The target is a DUF1364 domain-containing protein from Microvirgula. The sequence used here, which may be a single domain of it, is: MNKCVQCKEFNLKAAGSIARHGFGKCSGDHPGRYRSVELALVCARYIACDAETVAARAAWVAKLDGGRG

The binder is a helical minibinder of 93 residues that starts as: GLLRRYRREMIRLLRRRPSPAARRAIALIDRLYAIVRRDPRAGGSPEGRRLKRELLRIVFFEQPALASGPAAERLQRLAAAFVERIDRLADAQ

The site combines a helical stretch of the target, carrying S17, I18, R20 and H21, with loop residues F23, H30, G32, R33, Y34, R35, S36 and L39. The binder faces it with its fourth and fifth helices. Every structure and every effect on binding described here is a computed estimate, not a measurement. Each mutant is built from the best design so far, called the incumbent, and is compared with it.

What happens when the binder's fourth helix takes R53→M and L56→E? Predicted affinity is lower, and the starting design remains the incumbent. Binder L56 lies against the target's I18, H21 and F23, while R53 only grazes R20, H21 and L64. The mutant cannot be placed reliably on the target, so its contacts are unknown. A charged glutamate would plausibly be costly in that largely nonpolar patch, though the two mutations are not separated here.

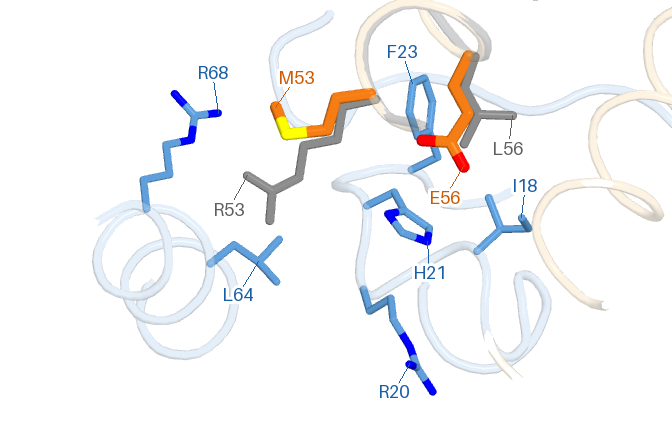
L56→E and R53→M, laid onto the earlier design's pose near the target's I18, R20, H21 and F23, with old side chains in gray, new ones in orange and target residues in blue. In every panel, a dashed line is a polar contact in that particular model; the description keeps to bonds found in a majority of the models.

How does the binder respond to R53→S together with E73→T on the fifth helix? Predicted affinity is essentially unchanged, and neither mutation is kept. The short serine retains only a faint contact with the target's H21, but the arginine had little hold to begin with. Threonine at 73 rests against the target's H30, as glutamate did. Neither original charge seems essential in this setting.

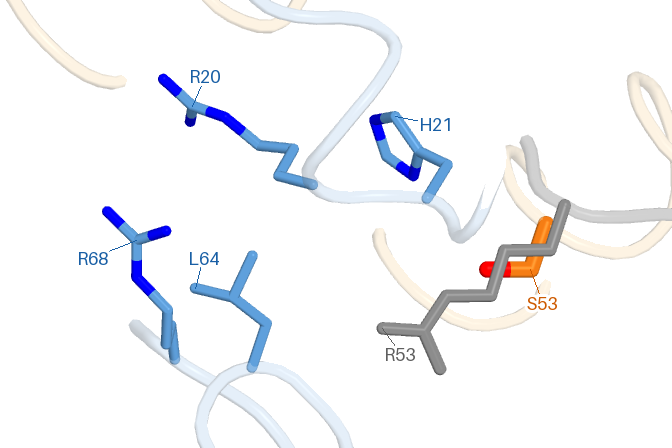
R53→S beside the target's R20, H21 and L64.

What does F61→E do on the binder's fourth helix? It gives much higher predicted affinity, and this mutant becomes the incumbent. The phenylalanine leaned on the target's S36, whereas glutamate forms a hydrogen bond to that residue's backbone. Hydrogen bonds also appear elsewhere, from the backbone of binder F60 to the target's R33 and from binder E84 to the target's S17. A carboxylate can accept a hydrogen bond from a loop backbone as a phenyl ring cannot, and this probably helps the whole binder settle onto the site.

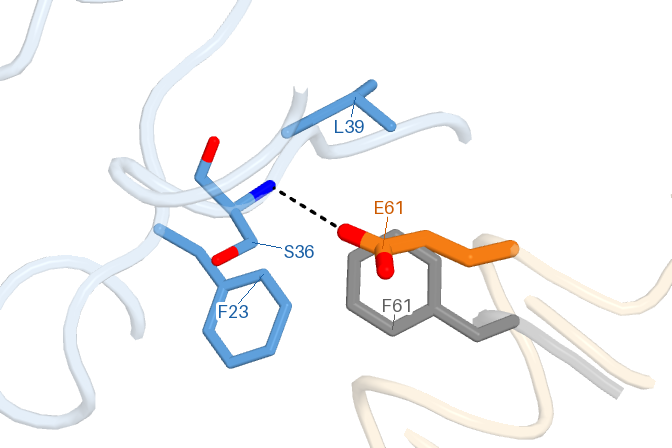
F61→E with the target's F23, S36 and L39.

With E61 in place, what follows from F60→V and Q76→G? The pair lowers predicted affinity and is dropped. Binder F60 spans the target's F23 and Y34, but the smaller valine meets only Y34, and the backbone hydrogen bond to R33 disappears. On the fifth helix, glycine gives up the hydrogen bond from Q76 to the target's H30 and merely brushes G32 and Y34. Glycine also tends to destabilize helices, so either mutation could be responsible.

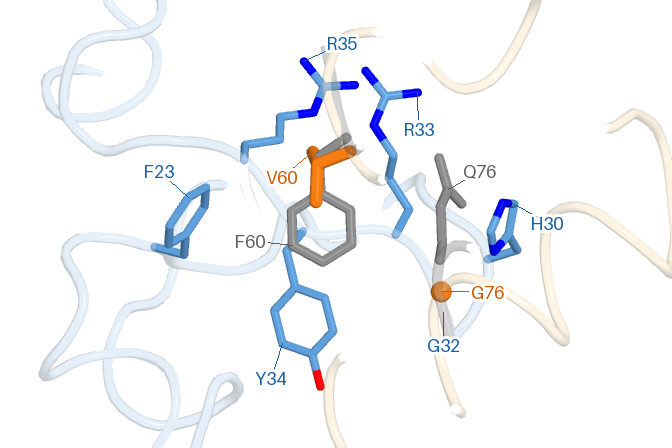
F60→V and Q76→G among the target's F23, H30, G32, R33 and Y34.

And if F60→V is paired with D91→Q, near the end of the binder's fifth helix? This mutant also has lower predicted affinity than the incumbent. Valine reaches both F23 and Y34 of the target this time, yet the backbone bond to R33 is again missing. Neutral glutamine cannot maintain the salt bridge between D91 and the target's R20. Binder E73 and Q76 move against R33 and E61 gains a hydrogen bond to S36, while binder R53 slips off H21. The new contacts apparently do not make up for the losses.

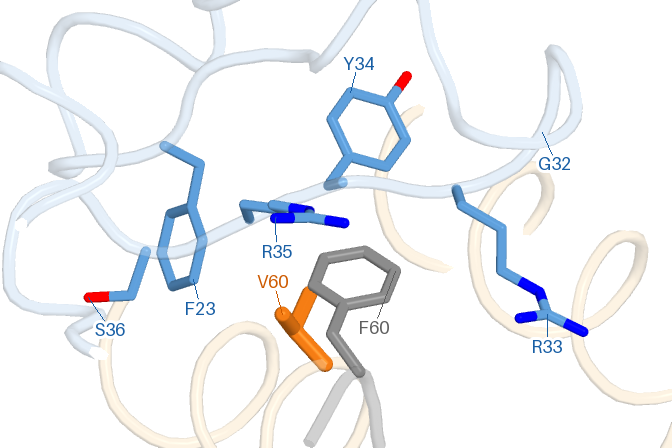
F60→V with the target's F23, R33, Y34 and S36.

What about F60→L on its own? Predicted affinity falls, so F60 stays. Leucine still contacts the target's F23 and Y34, but the binder's backbone no longer bonds to R33. As a lone mutation, it shows that being hydrophobic is not enough at this position. A flat ring may fit against these aromatic neighbours better than a branched side chain does.

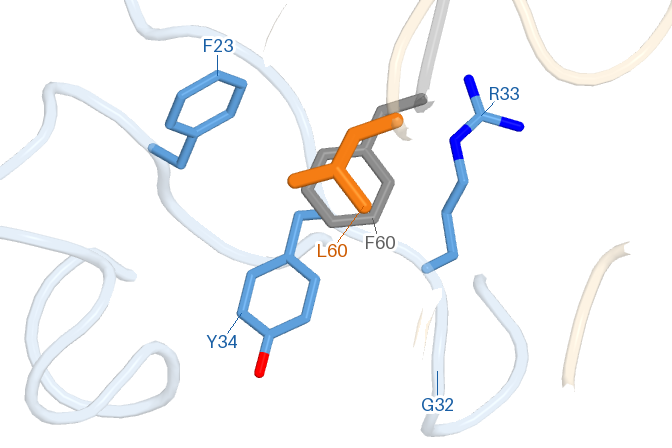
F60→L next to the target's F23, G32, R33 and Y34.

How do L56→S and D87→L fare together? Predicted affinity is far lower, and the mutant is discarded. In the incumbent, L56 covers the target's I18, H21 and F23, and D87, on the binder's fifth helix, forms a salt bridge with R20 and a hydrogen bond with H21. No dependable bound arrangement emerges for the mutant. Serine is presumably too small and polar for the first job, and leucine has no polar group for the second.

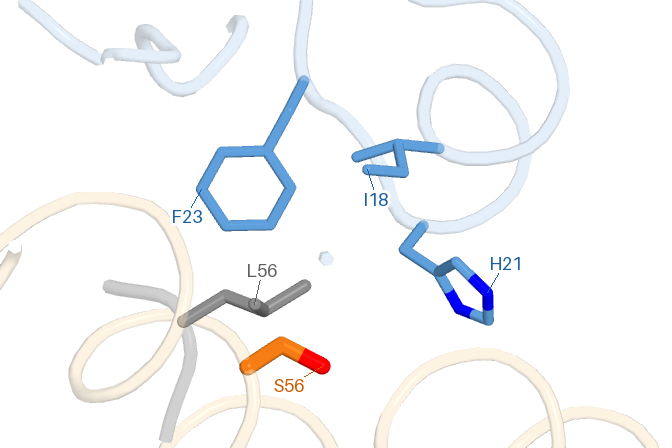
L56→S facing the target's I18, H21 and F23.

What is the effect of K52→R with F60→T, both on the binder's fourth helix? The result is a large drop in predicted affinity, and the incumbent stands. Arginine lies along the target's H21 just as lysine did. Threonine still meets F23 and Y34 but loses the backbone bond to R33, while binder Q76 picks up a contact with R33 and a hydrogen bond to the Y34 backbone. These contacts do not explain so large a drop, although the earlier mutants at 60 make the missing ring the likelier cause.

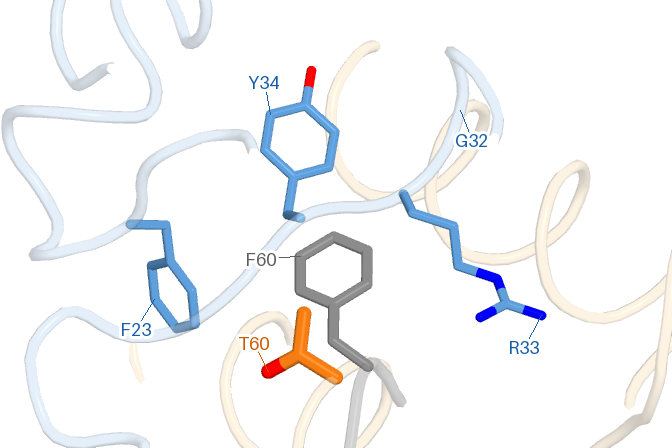
F60→T with the target's F23, G32, R33 and Y34.

Where do L56→I and D87→R leave the binder? They leave it with much lower predicted affinity and no trustworthy placement on the target, so neither is retained. Isoleucine is as hydrophobic as leucine but branches closer to the backbone, which may alter its fit against the target's I18, H21 and F23. Arginine at 87 would set a positive charge beside the target's R20, where aspartate offered a complementary one. That repulsion could suffice, so the mutant says little about isoleucine alone.

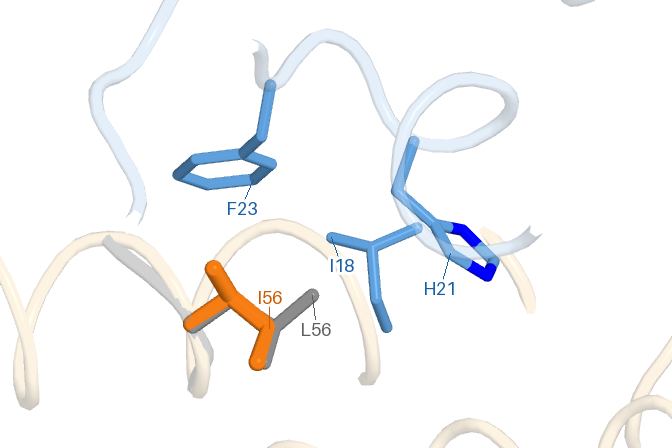
L56→I, laid onto the earlier design's pose, near the target's I18, H21 and F23.

What comes of E73→R and D91→E on the binder's fifth helix? Predicted affinity holds about level, and the incumbent is unchanged. Despite the reversed charge, residue 73 still sits against the target's H30. The longer glutamate at 91 preserves the salt bridge to R20, although binder D87 loses some close contact with that arginine. Either acid appears able to serve at 91.

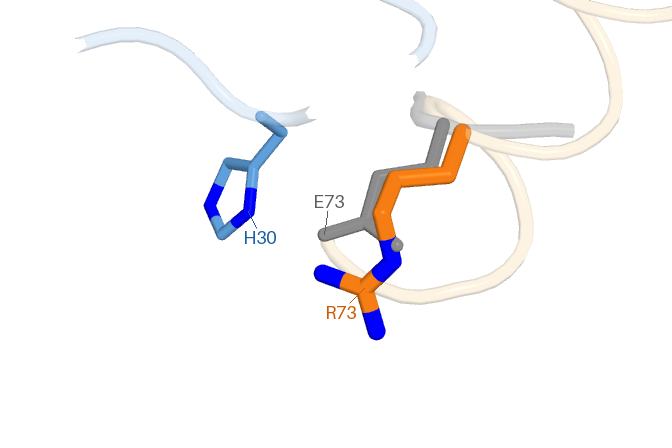
E73→R beside the target's H30.

What happens with F60→Y and A80→W? Predicted affinity is sharply lower, and the pair is rejected. Binder A80, on the fifth helix, sits close against the target's I18, and F60 lies on F23 and Y34. The mutant's position on the target is too uncertain to read contacts from. Tryptophan probably needs far more room than the alanine site offers. Tyrosine keeps the ring at 60 and adds a hydroxyl, but its own effect cannot be judged in this pairing.

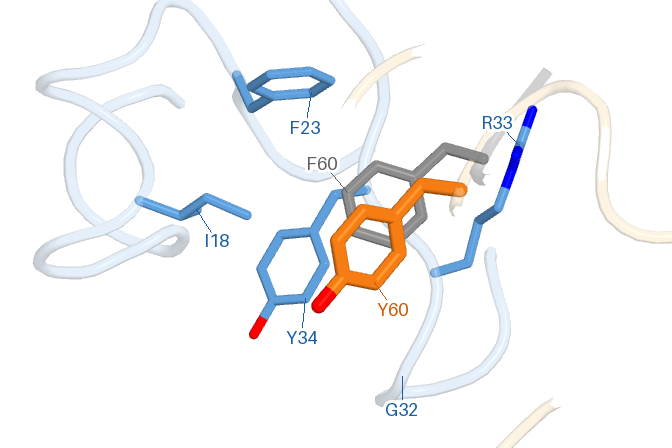
F60→Y among the target's I18, F23, R33 and Y34.

How does R57→N affect the binder's fourth helix and its contacts? It makes no appreciable difference to predicted affinity and is not carried forward. Arginine only skims the target's F23, and asparagine skims F23 and S36. Position 57 seems to lie at the margin of the interface, where neither side chain contributes much.

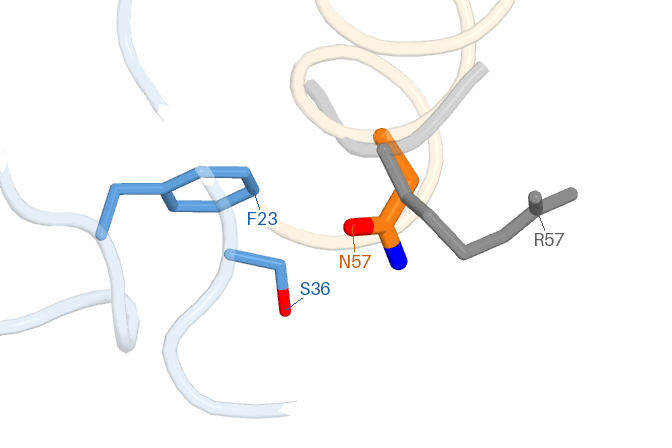
R57→N near the target's F23 and S36.

What if the binder carries R53→T and L56→S? This mutant's predicted affinity is far below the incumbent's, and it is set aside. Both original residues touch the target's H21, with L56 also reaching I18 and F23, and without them no reliable complex is modelled. Serine at 53 was tolerated earlier, whereas every mutant lacking L56 has failed to find a clear binding position. That points to the leucine as the more important loss, though it is never changed alone.

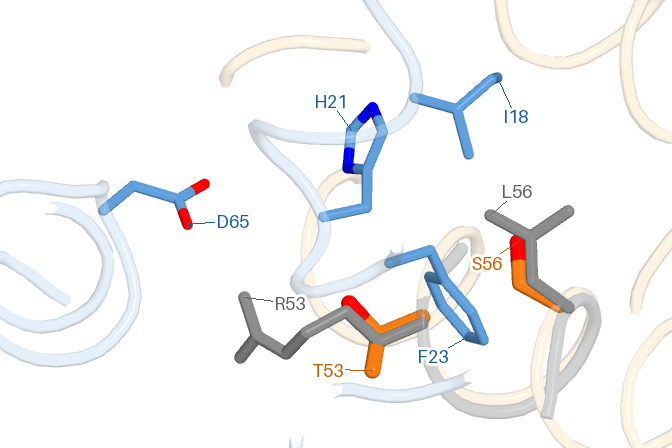
R53→T and L56→S with the target's I18, H21 and F23.

What do R53→M and E73→D do in combination? They bring predicted affinity down, and the incumbent stays. Methionine only brushes the target's H21 and F23, where arginine lay firmly on H21, and the short aspartate hardly reaches H30. The backbone bond from binder F60 to the target's R33 is lost too. The cost may come from several small loosenings. Since M53 still allows a defined complex here, L56→E looks more responsible for the first mutant's uncertain placement.

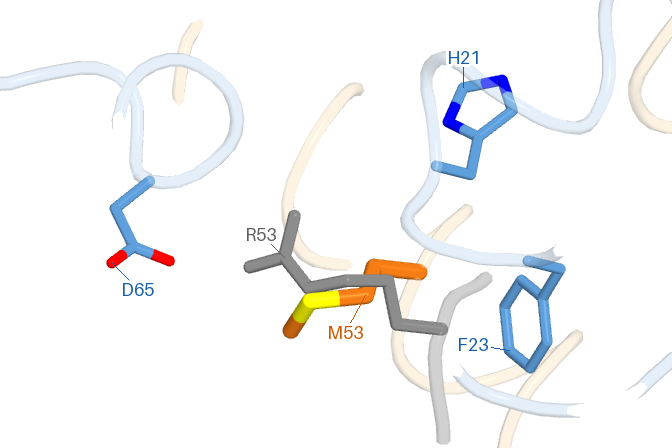
R53→M near the target's H21, F23 and D65.

What results from E73→R with Q76→D, about a turn apart on the binder's fifth helix? Predicted affinity is higher, and both mutations enter the new incumbent. Residue 73 keeps its contact with the target's H30. Aspartate at 76 exchanges glutamine's hydrogen bond to H30 for a salt bridge with R33, and binder F60 now presses against R33 as well. Because E73→R was part of a neutral pair earlier, the new acid is the likelier source of the gain. The two may also cooperate, since arginine at 73 avoids having two acids close together on the helix.

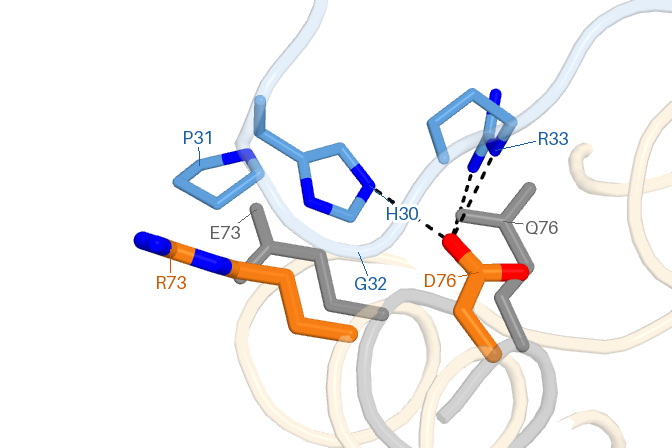
Q76→D and E73→R along the target's H30, P31, G32 and R33.

Building on that, what is the effect of F60→H with S68→P, in the loop between the binder's fourth and fifth helices? Predicted affinity rises, making this mutant the incumbent. Histidine gives up the contact with the target's F23 but stays against R33 and Y34 and adds a hydrogen bond to the Y34 backbone. Binder A80 shifts from the target's I18 to Y34, and V83 gains contact with I18. Unlike valine, leucine or threonine, histidine keeps a flat ring, and its ring nitrogens can hydrogen bond. Residue 68 has no lasting target contact before or after, but proline may stiffen the loop, so the credit cannot go to either mutation alone.

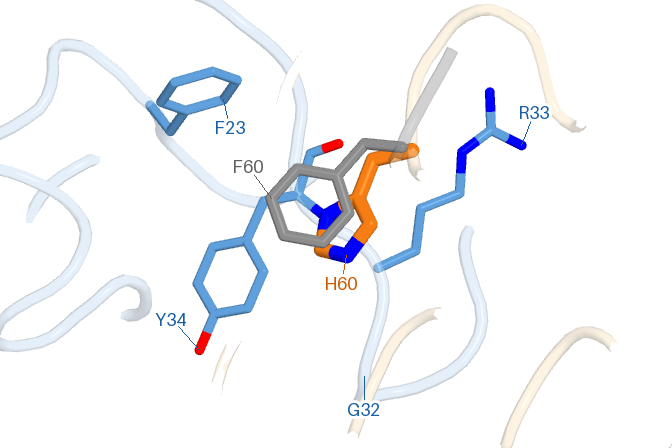
F60→H with the target's F23, G32, R33 and Y34.

What does the binder's E61→K do? Predicted affinity is lower, so glutamate is retained. E61 bonds to the backbone of the target's S36 and rests against L39, while lysine makes only glancing contact with R33 and L39. Binder A80 regains its contact with I18, evidently without compensating. Lysine cannot accept a backbone hydrogen bond, and its positive charge is probably unwelcome near a loop carrying R33 and R35.

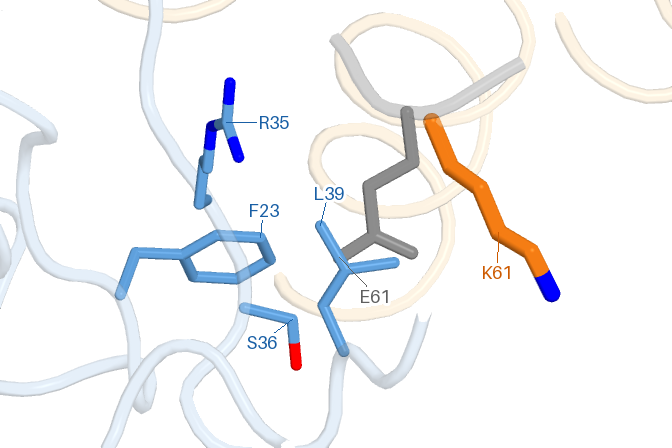
E61→K beside the target's F23, R35, S36 and L39.

The best design overall carries F60→H, F61→E, S68→P, E73→R and Q76→D. Its predicted affinity is much higher than that of the starting design, and its interface is modelled with confidence. Its sequence is: GLLRRYRREMIRLLRRRPSPAARRAIALIDRLYAIVRRDPRAGGSPEGRRLKRELLRIVHEEQPALAPGPAARRLDRLAAAFVERIDRLADAQ

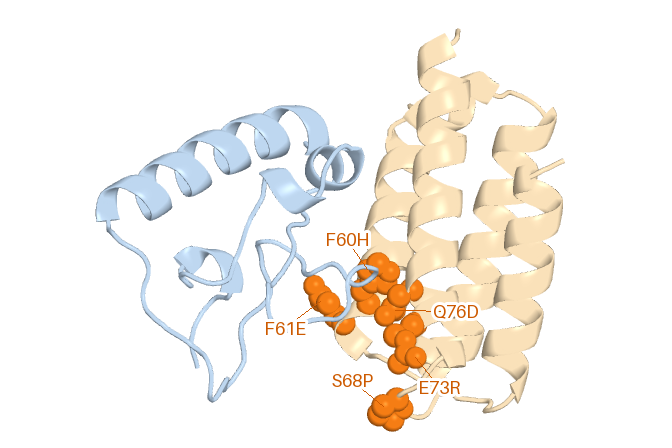
The final complex, with the target in pale blue, the binder in pale orange and the side chains that differ from the start as orange spheres.

For this target, the predictions favor a nonpolar centre bordered by well-placed polar groups. The centre is binder L56 against the target's I18, H21 and F23, supported by V83, a small A80, and K52 and R53 alongside H21. Facing the target's loop, they favor a flat ring at 60, with histidine bonding to the Y34 backbone in the best design, and a glutamate at 61 bonding to the S36 backbone. They also favor aspartate at 76, paired with R73. This aspartate first bridges to the target's R33 and in the final complex bonds to H30. Along the target's helix, the best design keeps E84 at S17, D87 at R20 and H21, and an acid at 91 for the salt bridge to R20.

Binder position 57 appears tolerant, and 73 accepts threonine or arginine. The predictions argue most directly against leucine at 60 and phenylalanine or lysine at 61. On the weaker evidence of paired mutations, they also advise against valine or threonine at 60, replacing L56, putting bulk at 80, and removing the acids that face the target's R20.